# Refining a minibinder against an IS200-like transposase domain

The starting design was a 73-residue minibinder that rested three helices against its target, a transposase IS200-like domain-containing protein from Planctomycetes bacterium RBG_13_46_10.

Target sequence: MLGYMITFTTYGTWLQGDERGYVKNGTIYPENESLKQTNKQLQLQDEIRLSRAQQKVVRDAIIKEAHLLGQRILALSVNATHIHIVAENNSKPISNIVAYYKKAARLALKSIGHEGKIWTKGYDKRFCFDRALLERRIRYVQRQNPI

Starting design: EESFADFFLDLMDQIRRHPGNARRIVEQNEGRIRRLFRRQFGGSDSPSTFESDWRDFWSQLMDLADDLARRRQ

The two are predicted to dock like this:
Amino acid sequence: MLGYMITFTTYGTWLQGDERGYVKNGTIYPENESLKQTNKQLQLQDEIRLSRAQQKVVRDAIIKEAHLLGQRILALSVNATHIHIVAENNSKPISNIVAYYKKAARLALKSIGHEGKIWTKGYDKRFCFDRALLERRIRYVQRQNPI
Amino acid sequence: EESFADFFLDLMDQIRRHPGNARRIVEQNEGRIRRLFRRQFGGSDSPSTFESDWRDFWSQLMDLADDLARRRQ
Repeated sequence: MLGYMITFTTYGTWLQGDERGYVKNGTIYPENESLKQTNKQLQLQDEIRLSRAQQKVVRDAIIKEAHLLGQRILALSVNATHIHIVAENNSKPISNIVAYYKKAARLALKSIGHEGKIWTKGYDKRFCFDRALLERRIRYVQRQNPI
Repeated sequence: EESFADFFLDLMDQIRRHPGNARRIVEQNEGRIRRLFRRQFGGSDSPSTFESDWRDFWSQLMDLADDLARRRQ
């Protein structure tokens, strides 16, 4: 077992409150009469979508965090709705590594003015049991807007 | 074999030589695979997190073994 591919995604729904009064920077503020109107008109929206600028910020944050974690990233893709990371094994639990990546990306987006919940809970992981599987995952990720 | 990566490369070579036995080869090594997996990825004090990760790993390994057996070299 040579490594793994991690996938995590942007938040898939947000309450379409009175976005003119309650939604700011992807955060919902339930503080007045507009909340009551918002509840009547709530619609689930599509996933939170990262702009190209936000994607670059997230990509750079993940690369920096990988260095701090001592993890070798073999392929990285950041797109509007999800992150793919192919990495070598690391001595840290995979769930902890994913949490560090999500936090690093969230804080980097916050530093450019984007606050609030961005990532869904959980993640997908695919173990690369041999070199052929690892190389297949690397190629898949490289085709998804490589760094 | 002490390294998880080295053990697994050897295990995969055994499976590829005898793909019809893939599931048996993996199952016969379950205890050793689990110990090596825990050493590689287990550092949490959360037993439920470890068990979830192990179940996911084992399920994926069984799916691979079944796929290799179907392909037959």

Helix 1 of the binder lay against target M1, L2, F129 and D130. Helix 2 reached target Y4, N89, N90, I94 and F127, while helix 3 followed the target strand from K125 to F127 and continued to F129 and L133. Salt bridges joined binder R16 to target D130, and binder D53 and D56 to target K125.

All structures here were modeled, and all binding outcomes are predictions drawn from them, not measurements. Each step made one mutation in the current lead, the best design up to that point.

## 1. D45L

Binder D45, a loop residue, had no lasting contact with the target. Following D45L, the complex was predicted to be more stable, and the variant became the current lead.

The leucine settled against target P93, while binder D56 eased away from target K125. Proline's ring offers a nonpolar surface, which probably suited leucine better than a charged aspartate.

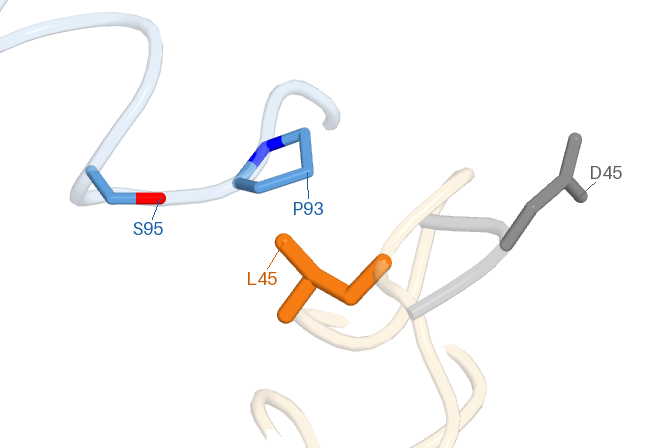
D45L near target P93 and S95, with the old binder laid onto the new pose, the old side chain gray, the new one orange and target residues blue. Here and below, any dashes link polar atoms that lie close in one sampled model; the text goes by what most predictions agree on, which may be fewer bonds.

## 2. F57Y

Binder F57, on helix 3, touched target M1, F127 and F129. Per the model, binding after F57Y moved downward relative to the current lead, and the mutation was dropped.

Tyrosine kept both phenylalanine contacts but lost M1, and binder R71 came near the similarly charged target R136. The added hydroxyl may have been costly to bury among nonpolar side chains.

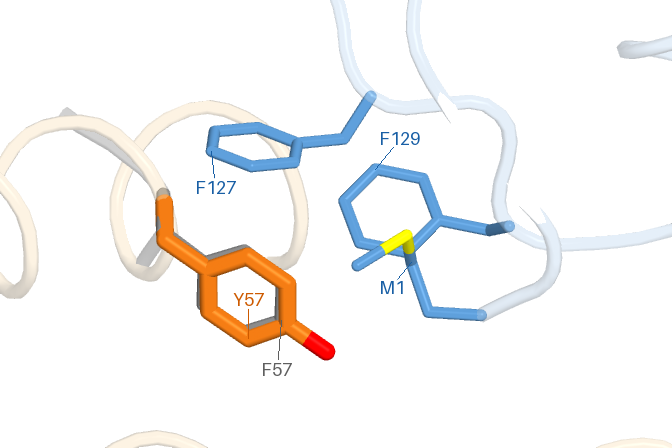
F57Y beside target M1, F127 and F129.

## 3. L64H

Further along helix 3, binder L64 leaned on target F129. The L64H variant was predicted to bind the target better, and it became the current lead.

Histidine retained F129, reached target L133 and formed a hydrogen bond with target D130. A backbone hydrogen bond also appeared between binder F4 and target M1. A ring with polar nitrogens plausibly suited this spot, where hydrophobic surface borders a carboxylate.

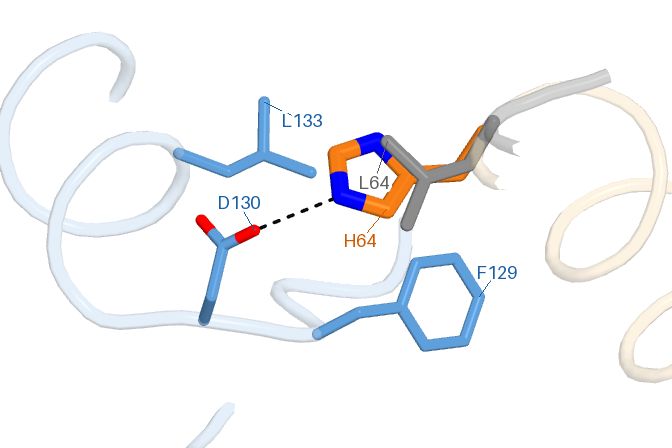
L64H with target F129, D130 and L133.

## 4. Q40F

Binder Q40, on helix 2, rested against target N89 and hydrogen-bonded to the backbone of target N90. In the prediction, Q40F seemed to hurt binding, so it was not kept.

Phenylalanine spread across target N89, N90 and S91, but the hydrogen bond to N90 was gone, as was the link from binder F4 to target M1. Covering a polar loop with a ring that cannot satisfy its polar groups was probably a poor trade.

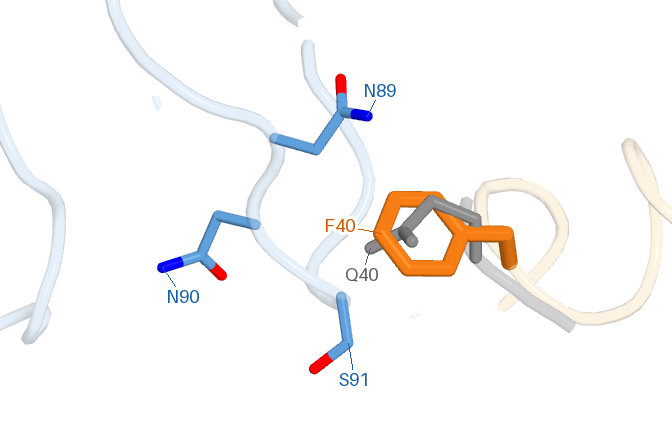
Q40F against target N89, N90 and S91.

## 5. A5Q

Binder A5, on helix 1, only grazed target M1 and L2. For the A5Q variant, predicted binding was on par with that of the current lead, which stayed in place.

Glutamine reached target L2 and binder F41 met target F127, while binder F4 lost its backbone bond to target M1. These changes may have offset one another, or each may have mattered little.

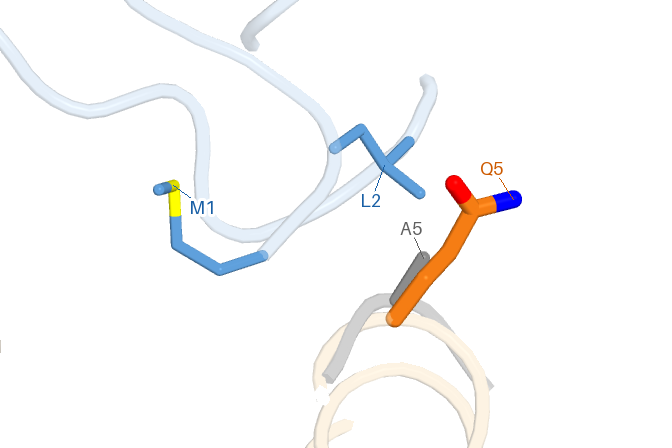
A5Q near target M1 and L2.

## 6. L45I

Binder L45, introduced in step 1, lay against target P93. It seemed that L45I, placed in the current lead, was inconsequential for predicted binding, and leucine stayed.

Isoleucine made the same contact. The proline apparently accepted an aliphatic partner with either branching pattern.

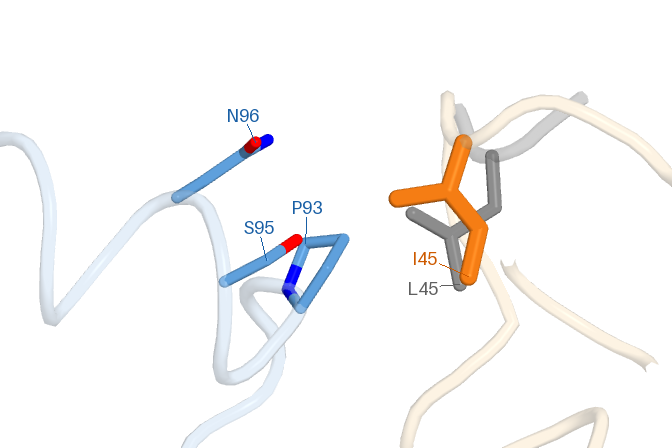
L45I with target P93, S95 and N96.

## 7. F41L

Binder F41, on helix 2, nestled among target M1, Y4 and I94. Following F41L, the modeled complex was about equally stable, and phenylalanine was retained.

Leucine held M1 and I94 but no longer reached Y4. This suggested that a smaller hydrophobic group could do the job without an aromatic ring.

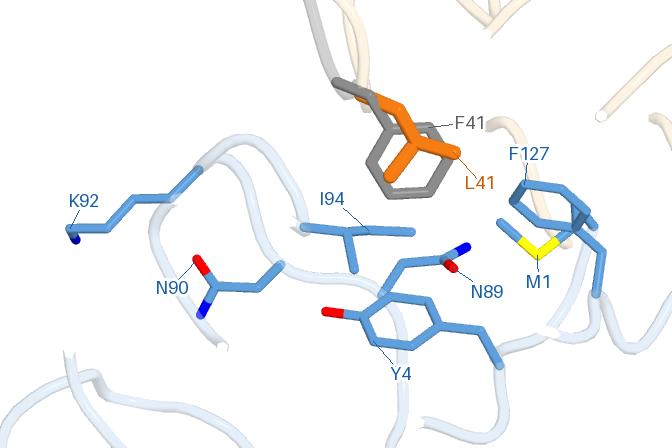
F41L among target M1, Y4, N89, N90, K92, I94 and F127.

## 8. F41K

F41K placed lysine at the same binder position, where phenylalanine met target M1, Y4 and I94. Per the model, binding moved sharply downward, and the mutation was discarded.

Lysine lost those contacts and merely brushed target P93. Neighboring binder Q40 also lost its hydrogen bond to target N90. Since leucine had been tolerated, the likely problem was bringing a charge to a hydrophobic site.

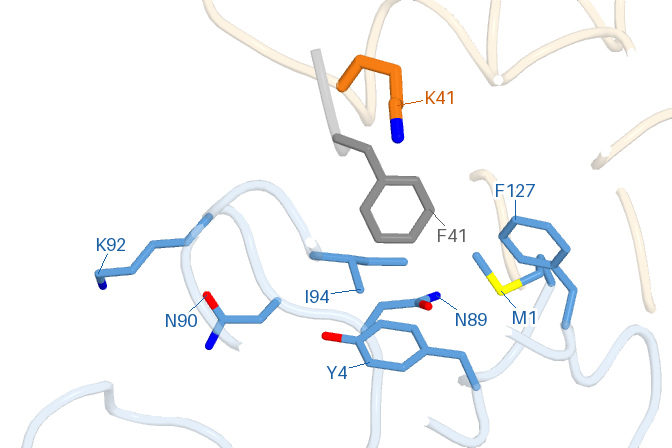
F41K among target M1, Y4, N89, N90, K92, I94 and F127.

## 9. F37Y

Binder F37, also on helix 2, sat against target F127. The F37Y variant was expected to bind about as well as the current lead and was not adopted.

Tyrosine preserved the aromatic contact, although binder M12 slipped off target F129. The same substitution had lowered predicted binding at position 57, so the hydroxyl perhaps had more room or more access to water here.

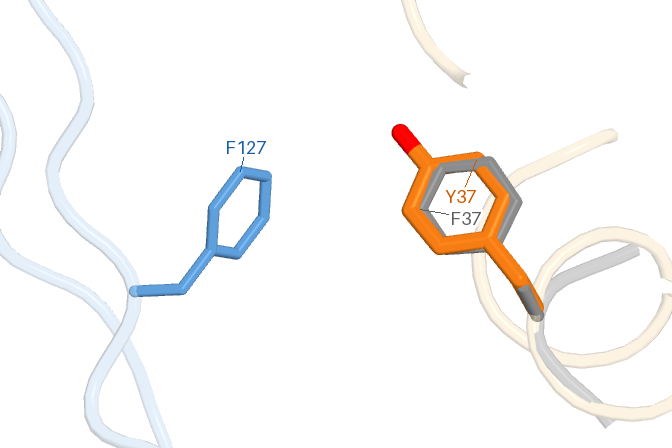
F37Y beside target F127.

## 10. L9M

Binder L9, on helix 1, contacted target L2 and R131. In the model, L9M seemed not to matter for binding, and the current lead was unchanged.

Methionine kept only L2. Elsewhere, binder F41 gained target F127, and the backbone bond between binder F4 and target M1 disappeared. The R131 contact appeared to be dispensable.

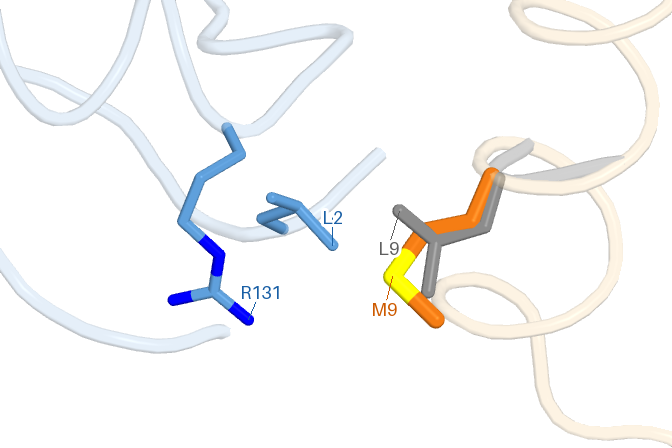
L9M near target L2 and R131.

## 11. L9F

L9F put an aromatic ring in place of the binder leucine that touched target L2 and R131. This variant's computed binding was level with that of the current lead, so leucine remained.

The ring found no consistent partner on the target, and binder F4 and F41 changed contacts as in step 10. Even the L2 contact therefore seemed to contribute little.

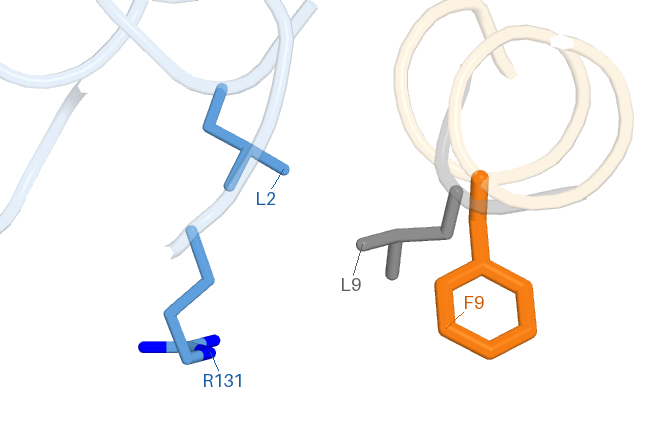
L9F near target L2 and R131.

## 12. L9A

L9A trimmed that binder leucine, the neighbor of target L2 and R131, to a methyl group. The mutation appeared inconsequential for predicted binding and was set aside.

Alanine made no sustained target contact, and binder F4 again lost its backbone bond. With small, flexible and aromatic replacements all faring alike, side-chain contacts at position 9 probably carried little of the interface.

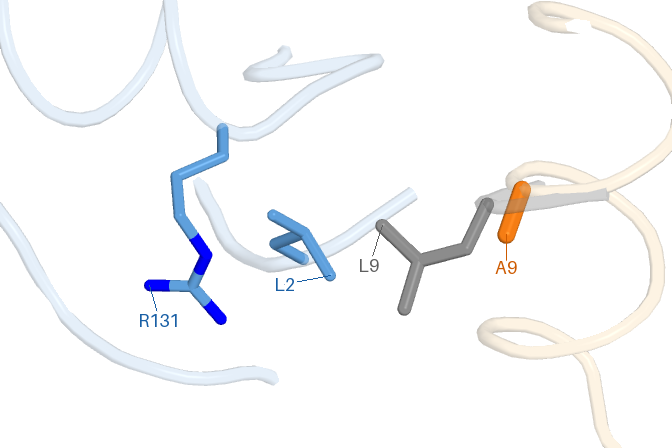
L9A near target L2 and R131.

## 13. L61Q

Binder L61, on helix 3, pressed against target F129. Following L61Q, the complex was predicted to be far less stable, and leucine was kept.

Glutamine still touched F129, while binder F4 lost its bond to target M1 and binder L9 left target L2. Similar losses had been harmless earlier, so the contacts alone did not explain the drop. Burying a polar amide beside F129, or disturbing the binder's own core, may have been responsible.

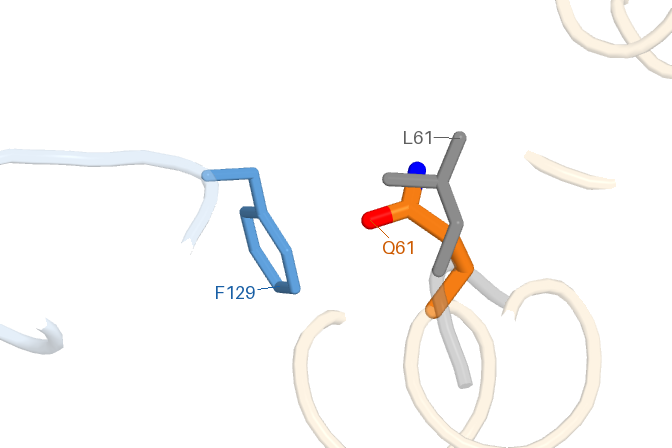
L61Q against target F129.

## 14. A5M

A5M lengthened the binder alanine that lightly touched target M1 and L2. Per the model, binding moved neither up nor down, and alanine stayed.

Methionine rested on L2, and the backbone bond from binder F4 to target M1 was lost. As with glutamine, reaching L2 brought no apparent net benefit.

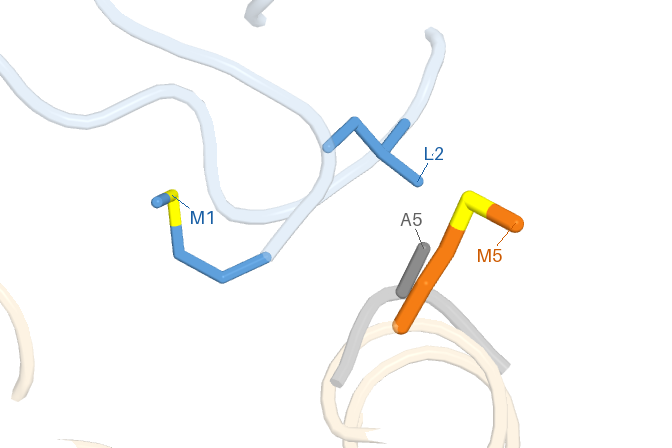
A5M near target M1 and L2.

## 15. Q40S

Q40S shortened the binder glutamine that lay along target N89 and bonded to the backbone of target N90. The variant was predicted to bind about as well as the current lead and was not carried forward.

Serine hydrogen-bonded to N89, its backbone bonded to that of target K92, and binder F41 gained target F127. Set beside step 4, this suggested that the loop favored a polar partner but allowed different hydrogen-bond arrangements.

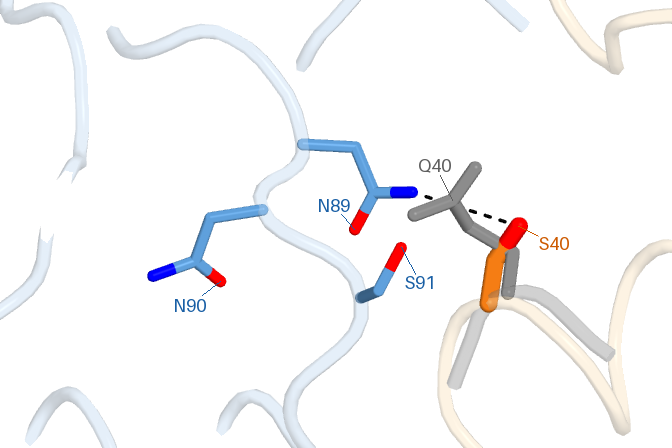
Q40S against target N89, N90 and S91.

## 16. A5I

A5I introduced a branched side chain where binder alanine skimmed target M1 and L2. The change seemed to make no difference to modeled binding and was left out.

Isoleucine made only glancing contact with target M1, L2 and N89, and binder F4 lost its backbone bond. Position 5 probably lay at the rim of the interface, where side-chain identity counted for little.

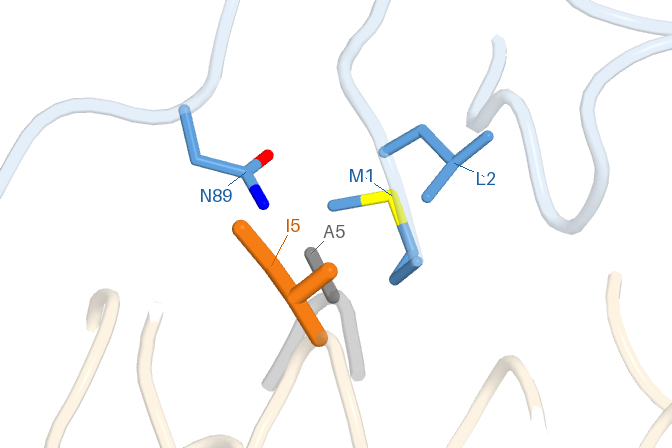
A5I near target M1, L2 and N89.

## 17. F8M

Binder F8, on helix 1, touched both target M1 and F129. For the F8M variant, predicted binding was stronger than that of the current lead, which it replaced.

Methionine kept M1 but gave up F129. The backbone bond to target M1 passed from binder F4 to A5, binder L9 gained target D130, and binder F57 lost target M1. A flexible side chain may have let helix 1 settle more comfortably, although the contacts offered no clear explanation.

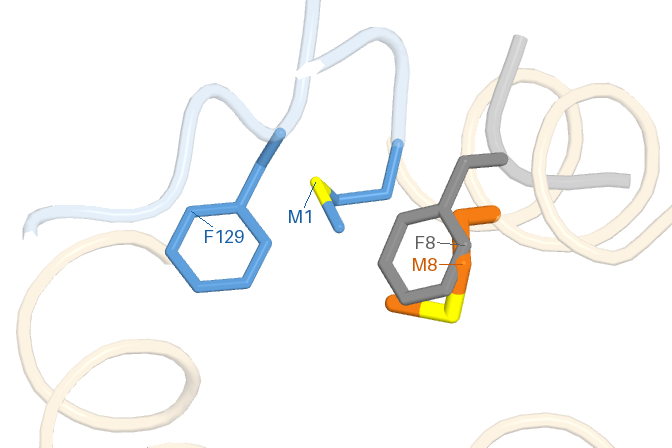
F8M with target M1 and F129.

## 18. L68I

Binder L68, on helix 3, had only a faint contact with target D130. It seemed that L68I had little effect on predicted binding, and leucine was retained.

Isoleucine stayed just as marginally in touch with D130, presumably too peripheral for its branching to matter.

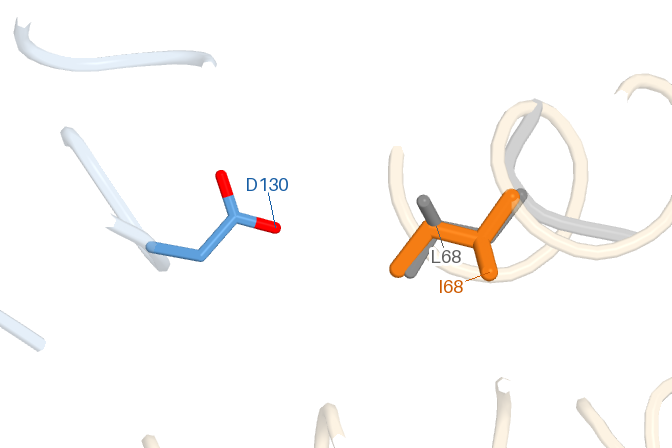
L68I near target D130.

## The final design

The best design carried F8M+D45L+L64H. It was predicted to bind far better than the starting design, with a confidently modeled interface.

Final sequence: EESFADFMLDLMDQIRRHPGNARRIVEQNEGRIRRLFRRQFGGSLSPSTFESDWRDFWSQLMDHADDLARRRQ

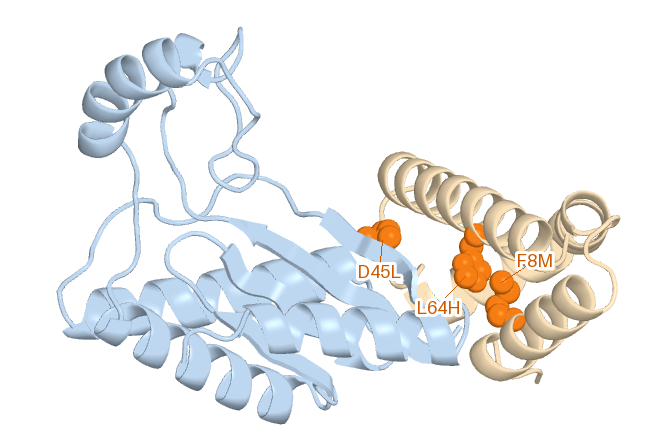
The final complex, with the target pale blue, the binder pale orange and the side chains that differ from the start as orange spheres.

## What the predictions favored

The predictions favored hydrophobic side chains on two target patches. Against target M1, Y4 and I94, binder position 41 accepted phenylalanine or leucine. Against target F127 and F129, the binder did best with F57 and L61, while position 37 allowed phenylalanine or tyrosine. Nearby, the model preferred methionine to phenylalanine at binder position 8, beside target M1, and leucine or isoleucine at position 45, on target P93.

Polar side chains suited the borders. Binder H64 combined contact with target F129 and L133 with a hydrogen bond to target D130, and glutamine or serine at binder position 40 complemented the loop around target N89. The salt bridges from binder R16, D53 and D56 persisted, as did binder Q60's hydrogen bonds to the backbone of target K125 and F127, but none of these residues was tested by mutation. Binder positions 5, 9 and 68 tolerated every replacement tried.

Above all, the predictions argued against putting charge or polarity on the hydrophobic patches, most strongly with F41K and L61Q and also with F57Y. They likewise disfavored covering the polar target loop with an aromatic ring, as in Q40F.